Substitutions in a nanobody against a bacterial HTH HARE-type domain-containing protein

Target sequence, possibly a single domain of the protein: MYAKTEAAYLILKDYKKPLHVREIIRIALANGMFETKGKTPELSLSASIYSENKLRTQKGESLRFCRIGKETWGLIEWGLEPIKPKVSKWVRRG

Starting nanobody (VHH) sequence: QVQLQESGGGLVQPGGSLRLSCAASGTIISNHYMGWYRQAPGKERELVASINEADVTWYAESVEGRFTISRDNVKNTLYLQMNSLKPEDTAMYYCRDGKTRSWGQGTQVTVSS

The predicted pose of the binder on its target:
């Protein structure tokens, strides 16, 4: 039995491509990696990933997950995450 | 010095096809995690296709079935074959090498009736 974010990490690492949360859940359940008892397993997994990212940010640790698209996740270690330019704050009168 | 040079963009009618190329120099891309991104005016840059070090491909839902990513290891070049183009595919397209964290300059694709 794995924590949800550990299962997600291992699945993404094994599949080596971005996956929709629905697919991550399907694979995790099929392999007995965790159980879901709620009506919204996709929301629960997403919330766990966001919570891990928030906690690691607070602790100054490197993140593992990056959002690739709607409900779709990949691994930061792949290097495909967009480099967002630092947008200077625009100073507007008023 | 790592350089990625995109080409193959242009103006095309809806339903048309284009093949984008990304020629790499200063690195060998044959086992790199590579991606094609696009950015339309006023929108965030988005990943549309990727190919990993073992040639496993991924496509965004909006392009799956229409776009094909591939690479030619002899020419050290990444490709994006774009078929059945739609106006919403209009964007600047960028090549990304995940290992060297390099970007190309982009090539414009415009799909207009």
């Amino acid at each position: 039995m794995y924590a949800k974010t550990e299962a997600a990490y291992l699945i993404l690492k094994d599949y080596k491509k971005p996956l929709h949360v629905r697919e991550i859940i399907r694979i995790a359940l099929a392999n007995g990696m965790f159980e879901t008892k709620g009506k919204t397993p996709e929301l629960s997994l997403s919330a766990s990933i966001y919570s891990e990212n928030k906690l690691r940010t607070q602790k100054g640790e490197s993140l593992r997950f990056c959002r690739i698209g709607k409900e779709t996740w990949g691994l930061i270690e792949w290097g495909l995450e967009p480099i967002k330019p630092k947008v200077s704050k625009w100073v507007r009168r008023g | 010095q790592v350089q990625l040079q995109e080409s193959g963009g242009g103006l095309v009618q809806p339903g048309g096809s284009l093949r984008l190329s990304c020629a790499a120099s200063g690195t060998i891309i044959s086992n790199h995690y590579m991606g094609w991104y696009r950015q339309a005016p006023g929108k965030e840059r988005e990943l549309v296709a990727s190919i990993n070090e073992a040639d496993v491909t991924w496509y965004a839902e909006s392009v799956e079935g229409r776009f094909t990513i591939s690479r030619d290891n002899v020419k050290n070049t990444l490709y994006l074959q774009m078929n059945s183009l739609k106006p919403e595919d209009t964007a600047m397209y960028y090549c990304r090498d995940g290992k060297t964290r390099s970007w190309g300059q982009g090539t414009q694709v415009t799909v207009s009736s």

The site on this HTH HARE-type domain-containing protein comprised the K16–P18 loop, strand residue I68, helical W78 and the G79–I83 loop. In the starting nanobody, Y33 (CDR1) and N52 (CDR2) hydrogen bonded to the backbone of target K16, and Y33 also lay against target W78 and L80. In CDR2, V56 met target K17, and W58 covered target P18 and I68. R96 (CDR3) hydrogen bonded to the backbone of target G79 and touched target I83. From the framework, Y37 hydrogen bonded to the backbone of target L80 and contacted target P82, while L47 and W103 met target I68 and I83, respectively.

All structures and binding outcomes described here were computed, not measured. Residues are numbered sequentially along each chain, not by an antibody scheme, and every substitution was in the nanobody.

1. Changing Y to E at position 33 in CDR1 ranked worse than the starting design, which remained the current lead. Tyrosine had linked the backbone of target K16 with the hydrophobic target residues W78 and L80. The glutamate design could not be placed reliably, perhaps because a negative charge was poorly accommodated against that nonpolar surface.

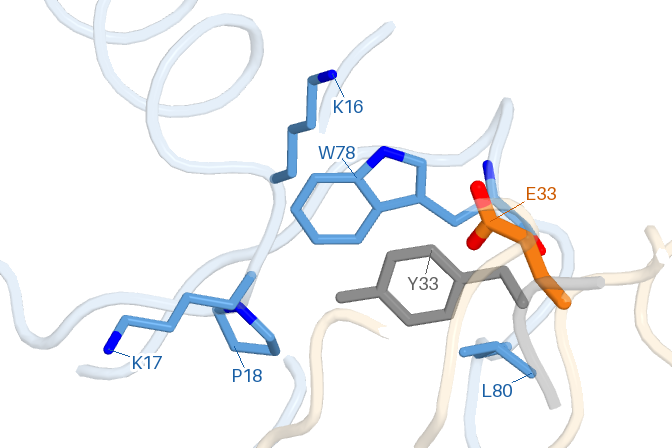
Y to E at position 33, with the old side chain in gray, the new one in orange and target K16, K17, P18, W78 and L80 in blue. These views use one predicted model apiece and draw its polar contacts as dashes; the discussion ignores those that don't recur across predictions.

2. Changing Y to T at position 33 ranked better, and this design became the current lead. Threonine kept the contact with target L80 but gave up the hydrogen bond to target K16 and the packing against target W78. Nanobody L47 and S50 now reached target L80, and nanobody R101 hydrogen bonded to the backbone of target I76. The smaller residue may have let the surfaces settle together differently.

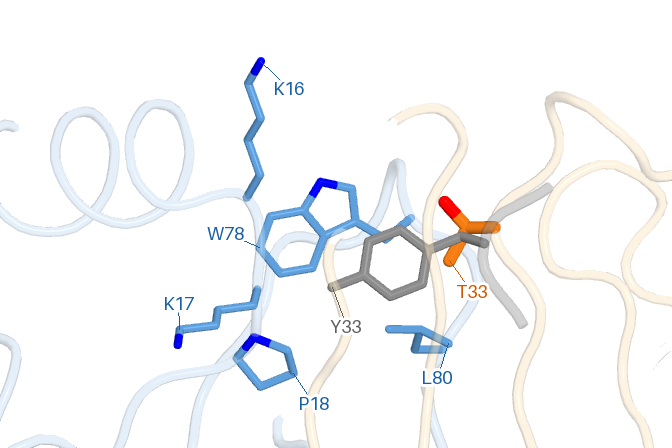
Y to T at position 33, with target K16, K17, P18, W78 and L80.

3. With G to I at position 98 in CDR3, the design ranked far worse than the current lead. Glycine had only grazed target W78 and G79, and isoleucine left no dependable model of the complex. A branched side chain may have lacked room or disfavored a loop shape open to glycine.

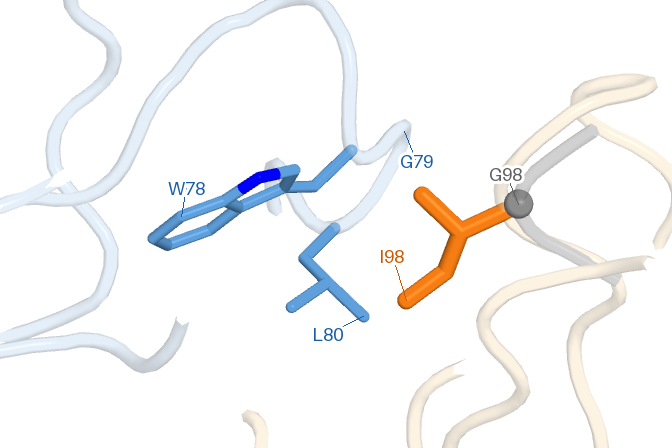
G to I at position 98, overlaid on the earlier design's pose beside target W78, G79 and L80.

4. A design combining T to K at position 33, N to Q at position 52 and R to N at position 101 ranked far worse. In the current lead, T33 rested on target L80, N52 bonded to the backbone of target K16, and R101 in CDR3 bonded to the backbone of target I76 and formed a salt bridge with target E81. No reliable arrangement emerged for the new design, and the loss could not be assigned to any one substitution.

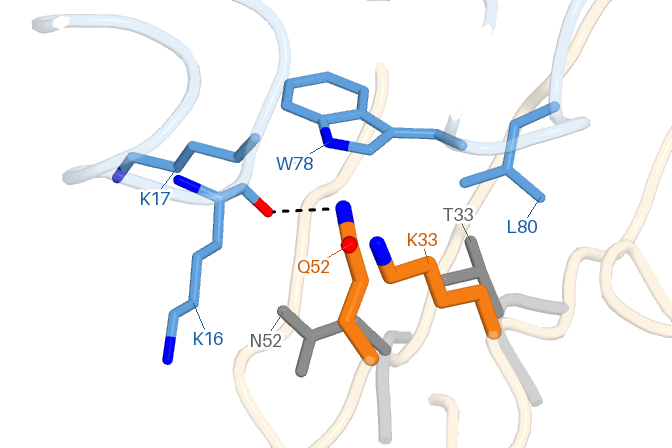
T to K at position 33 and N to Q at position 52, with target K16, K17, W78 and L80.

5. Substituting A to D at position 54 in CDR2 left the ranking about the same, and the change was not kept. Alanine had made no consistent contact, whereas aspartate formed a salt bridge with target K16. The attraction may have been offset by the cost of drawing both charges away from water.

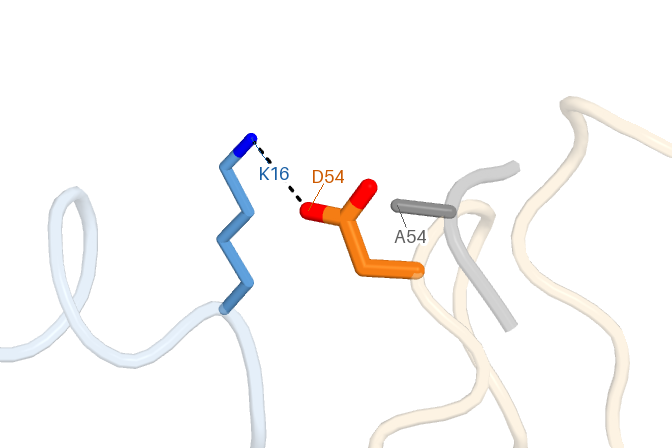
A to D at position 54, with target K16.

6. The design carrying G to N at position 98 ranked far worse. Glycine's light contact with target W78 and G79 gave way to an uncertain placement of the nanobody. Since polar asparagine fared poorly as isoleucine had, space or backbone geometry seemed a likelier cause than polarity.

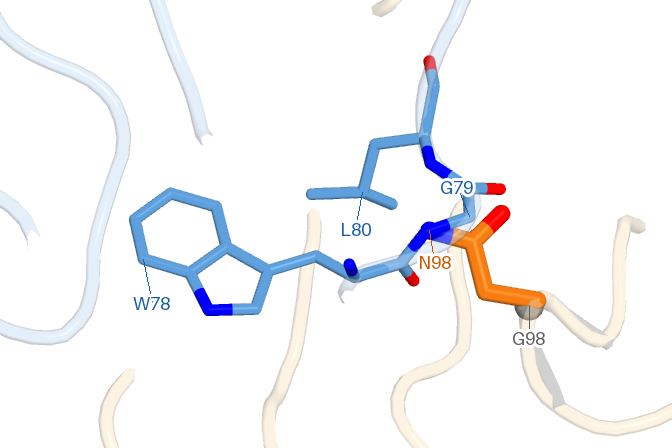
G to N at position 98, overlaid on the earlier design's pose near target W78, G79 and L80.

7. Together, T to L at position 33, V to F at position 56 and R to D at position 101 ranked worse. T33 had contacted target L80, V56 target K17, and R101 target I76 and E81, but the new contacts could not be established. Aspartate may have repelled target E81, although crowding by either larger hydrophobic residue was also plausible.

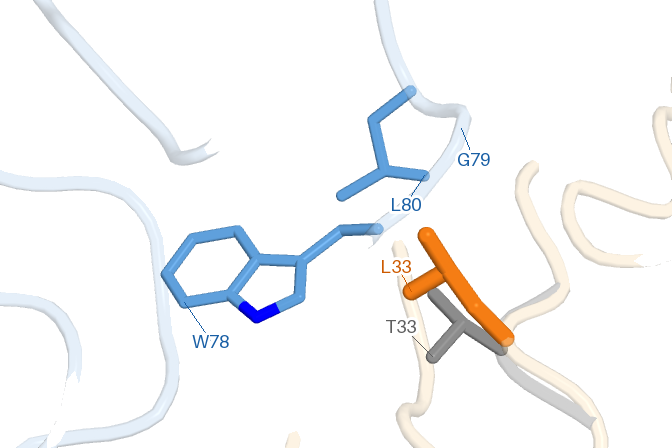
T to L at position 33, superposed on the earlier design's pose with target W78, G79 and L80.

8. Changing N to S at position 52 in CDR2 ranked far better and was carried forward alongside T33. Serine lay against target K16 instead of hydrogen bonding to its backbone. Nanobody A54 and V56 also gained contact with that lysine, while nanobody Y37 lost its packing against target L80. The shorter side chain probably allowed CDR2 to fit more closely around the lysine, a fit that appeared to outweigh the lost bond.

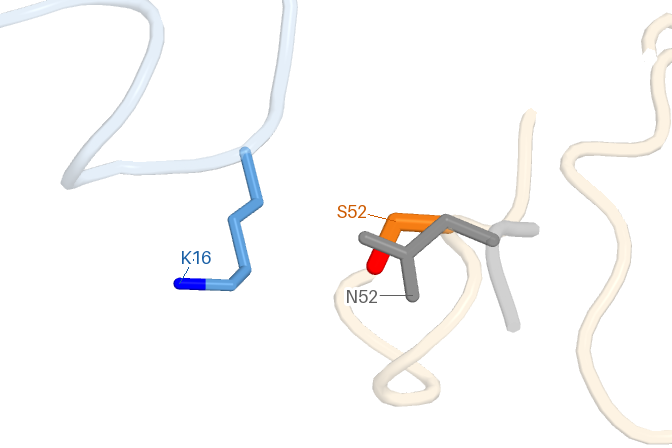
N to S at position 52, with target K16.

9. With V to H at position 56 in CDR2, the design ranked far worse than the current lead. Histidine still touched target K16 and K17, as valine had, but nanobody L47 and S50 lost contact with target L80. The larger, more polar ring may have fitted the lysines' hydrocarbon stems less well and shifted the neighboring interface.

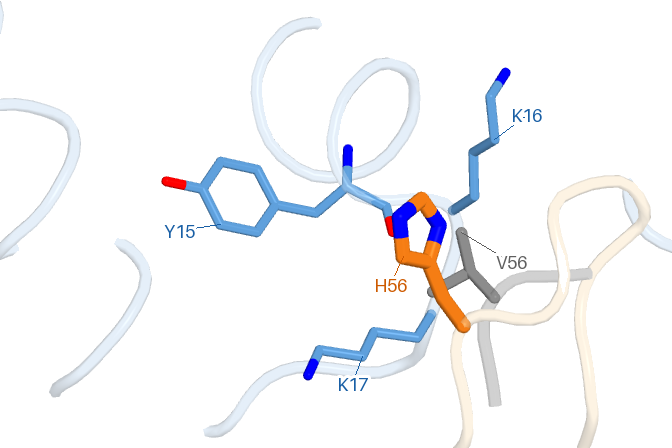
V to H at position 56, with target Y15, K16 and K17.

10. The substitution G to M at position 98 ranked far worse. Glycine had again just brushed target W78 and G79, and methionine yielded no trustworthy complex. That even a flexible, unbranched side chain was poorly tolerated suggested a need for glycine's small size or backbone freedom.

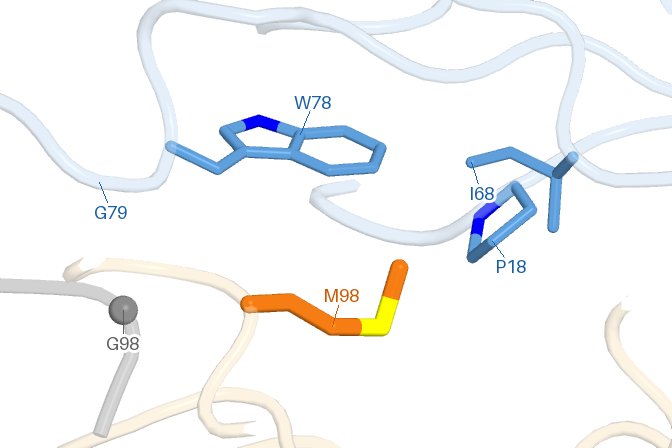
G to M at position 98, with target P18, I68, W78 and G79.

11. Changing R to Y at position 96 in CDR3 ranked worse. Tyrosine preserved the hydrogen bond to the backbone of target G79 and the packing against target E81, and it added contact with target L80. It could not reproduce arginine's salt bridge with target E81, which suggested that the charge was worth more here than the extra packing.

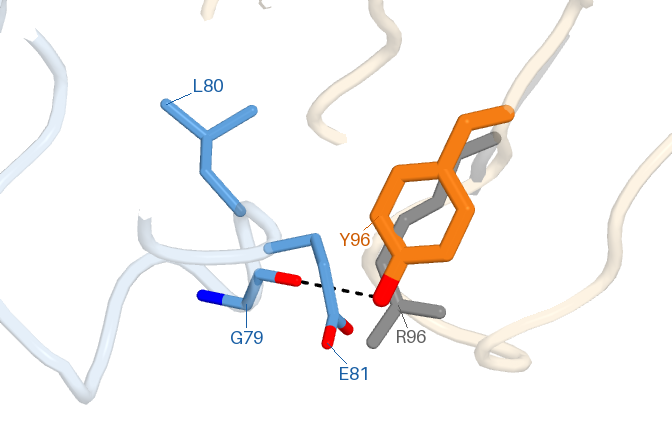
R to Y at position 96, with target G79, L80 and E81.

12. A design with R to T at position 101 in CDR3 ranked worse. In the current lead, arginine only skimmed target I76 and G79, and threonine made no persistent contact. So small a difference did not readily explain the result, though losing a long, positive side chain near target E81 may have mattered.

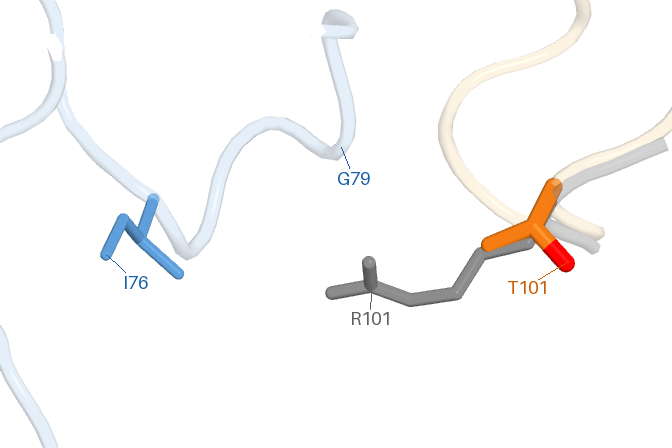
R to T at position 101, with target I76 and G79.

13. On changing V to D at position 56, the design ranked far worse. Valine had rested against target K16 and K17, whereas aspartate touched only the former and made no salt bridge. As with histidine, the result suggested that this position suited a compact nonpolar group against the lysine stems, despite the positive charges at their tips.

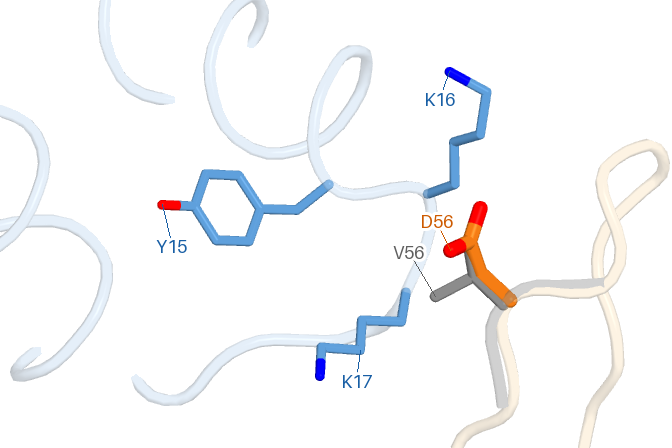
V to D at position 56, with target Y15, K16 and K17.

14. The combination of T to L at position 33, S to G at position 52 and V to G at position 56 ranked far worse. In the current lead, T33 met target W78 and L80, S52 met target K16, and V56 met target K16 and K17. The new design had no well-defined placement. The glycines may have removed packing and loosened CDR2, but their effect could not be separated from that of leucine.

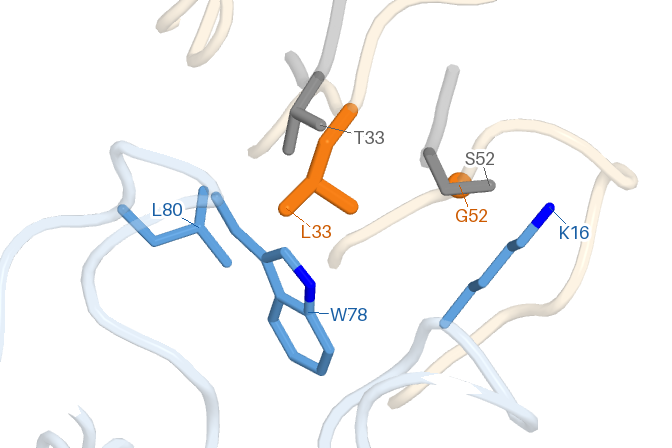
T to L at position 33 and S to G at position 52, with target K16, W78 and L80.

15. Introduced together, M to F at position 34, S to Q at position 52 and R to Y at position 101 ranked far worse. M34 in CDR1 had made only glancing contact with target L80, as had R101 with target I76 and G79, while S52 had lain against target K16. The resulting complex was too uncertain to interpret. Glutamine may have undone the close CDR2 fit, but it was never tested alone.

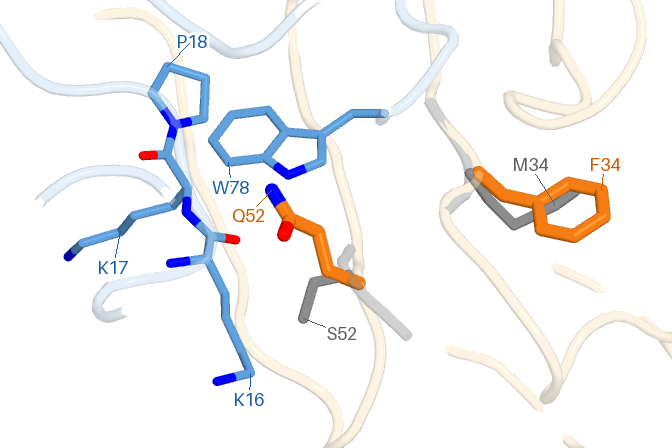
S to Q at position 52 and M to F at position 34, overlaid on the earlier design's pose with target K16, K17, P18 and W78.

16. A design with I to T at position 28, T to Y at position 33 and A to D at position 54 ranked better and became the current lead. Position 28 in CDR1 had no lasting target contact before or after. The restored Y33 kept threonine's contacts with target W78 and L80, and it also lay against target K16 and hydrogen bonded to its backbone. D54 retained alanine's contact with that lysine and added a salt bridge. Nanobody S50 and S52 lost their contacts with target L80 and K16, respectively. Tyrosine had earlier ranked below threonine, and D54 alone had been neutral, so their value may have depended on S52 or on each other. No single substitution could be credited.

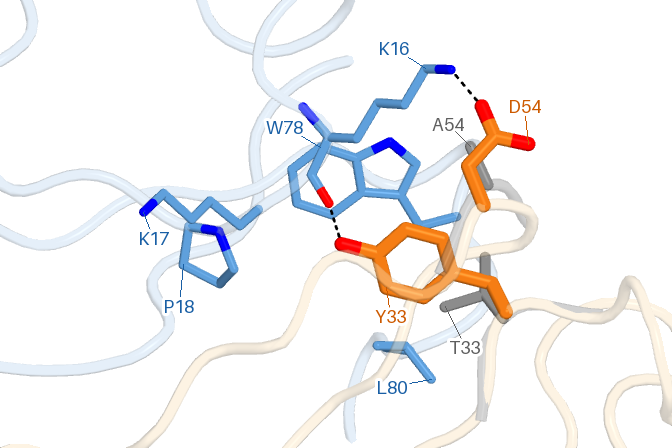
T to Y at position 33 and A to D at position 54, with target K16, K17, P18, W78 and L80.

17. With S to K at position 30 in CDR1, the design ranked about level with the current lead and was not adopted. Neither residue engaged the target consistently. Elsewhere, nanobody Y37 gained a hydrogen bond to the backbone of target E81, without evident benefit.

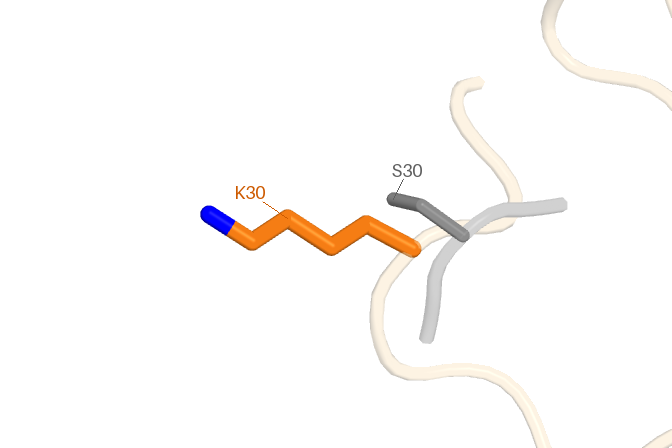
S to K at position 30, with no target residue near enough to be drawn.

18. Changing D to F at position 54 ranked worse. Phenylalanine stayed in contact with target K16 but lost aspartate's salt bridge. Because alanine had earlier matched aspartate, the ring's bulk may have contributed along with the missing charge.

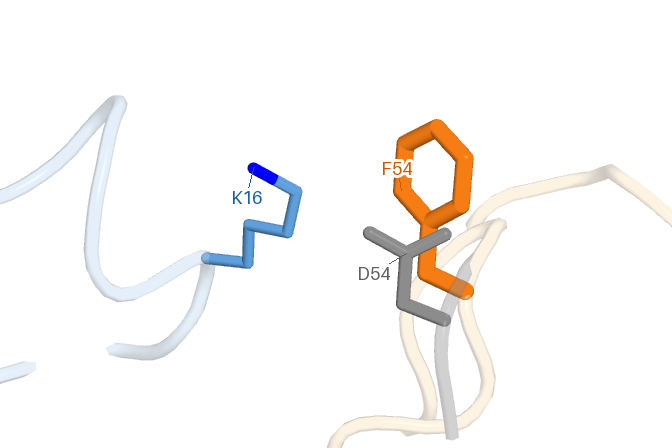
D to F at position 54, with target K16.

Design 16 was the best overall and ranked far better than the start, with a confidently predicted interface. Its net substitutions were I to T at position 28, N to S at position 52 and A to D at position 54.

Final nanobody sequence: QVQLQESGGGLVQPGGSLRLSCAASGTTISNHYMGWYRQAPGKERELVASISEDDVTWYAESVEGRFTISRDNVKNTLYLQMNSLKPEDTAMYYCRDGKTRSWGQGTQVTVSS

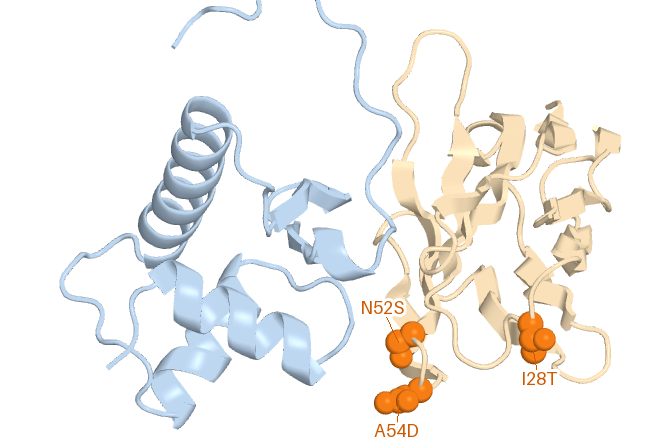
The whole final complex, with the target in pale blue, the nanobody in pale orange and the side chains that differ from the start as orange spheres.

Overall, the predictions favored a binder that fitted closely around target K16 and K17 while hydrogen bonding to the target backbone at I76, G79 and L80. In the final model, nanobody R101, R96 and Y37 supplied those bonds, respectively, and R101 also paired with target E81. Nanobody Y33 spanned target K16, W78 and L80, and nanobody D54 and V56 engaged the lysines. Hydrophobic nanobody residues L47 and W58 covered target I68, although they, like Y37, were never varied.

The favored nanobody side chains were a small serine at position 52, a compact nonpolar valine at 56, glycine at 98, and long, positive arginines at 96 and 101. Position 33 appeared to depend on its neighbors, with threonine preferred beside N52 and tyrosine present in the best combination with T28, S52 and D54. Position 54 accepted alanine or aspartate. The predictions argued against glutamate at 33, phenylalanine at 54 and replacement of either arginine, and most strongly against histidine or aspartate at 56 and every side chain tried at 98.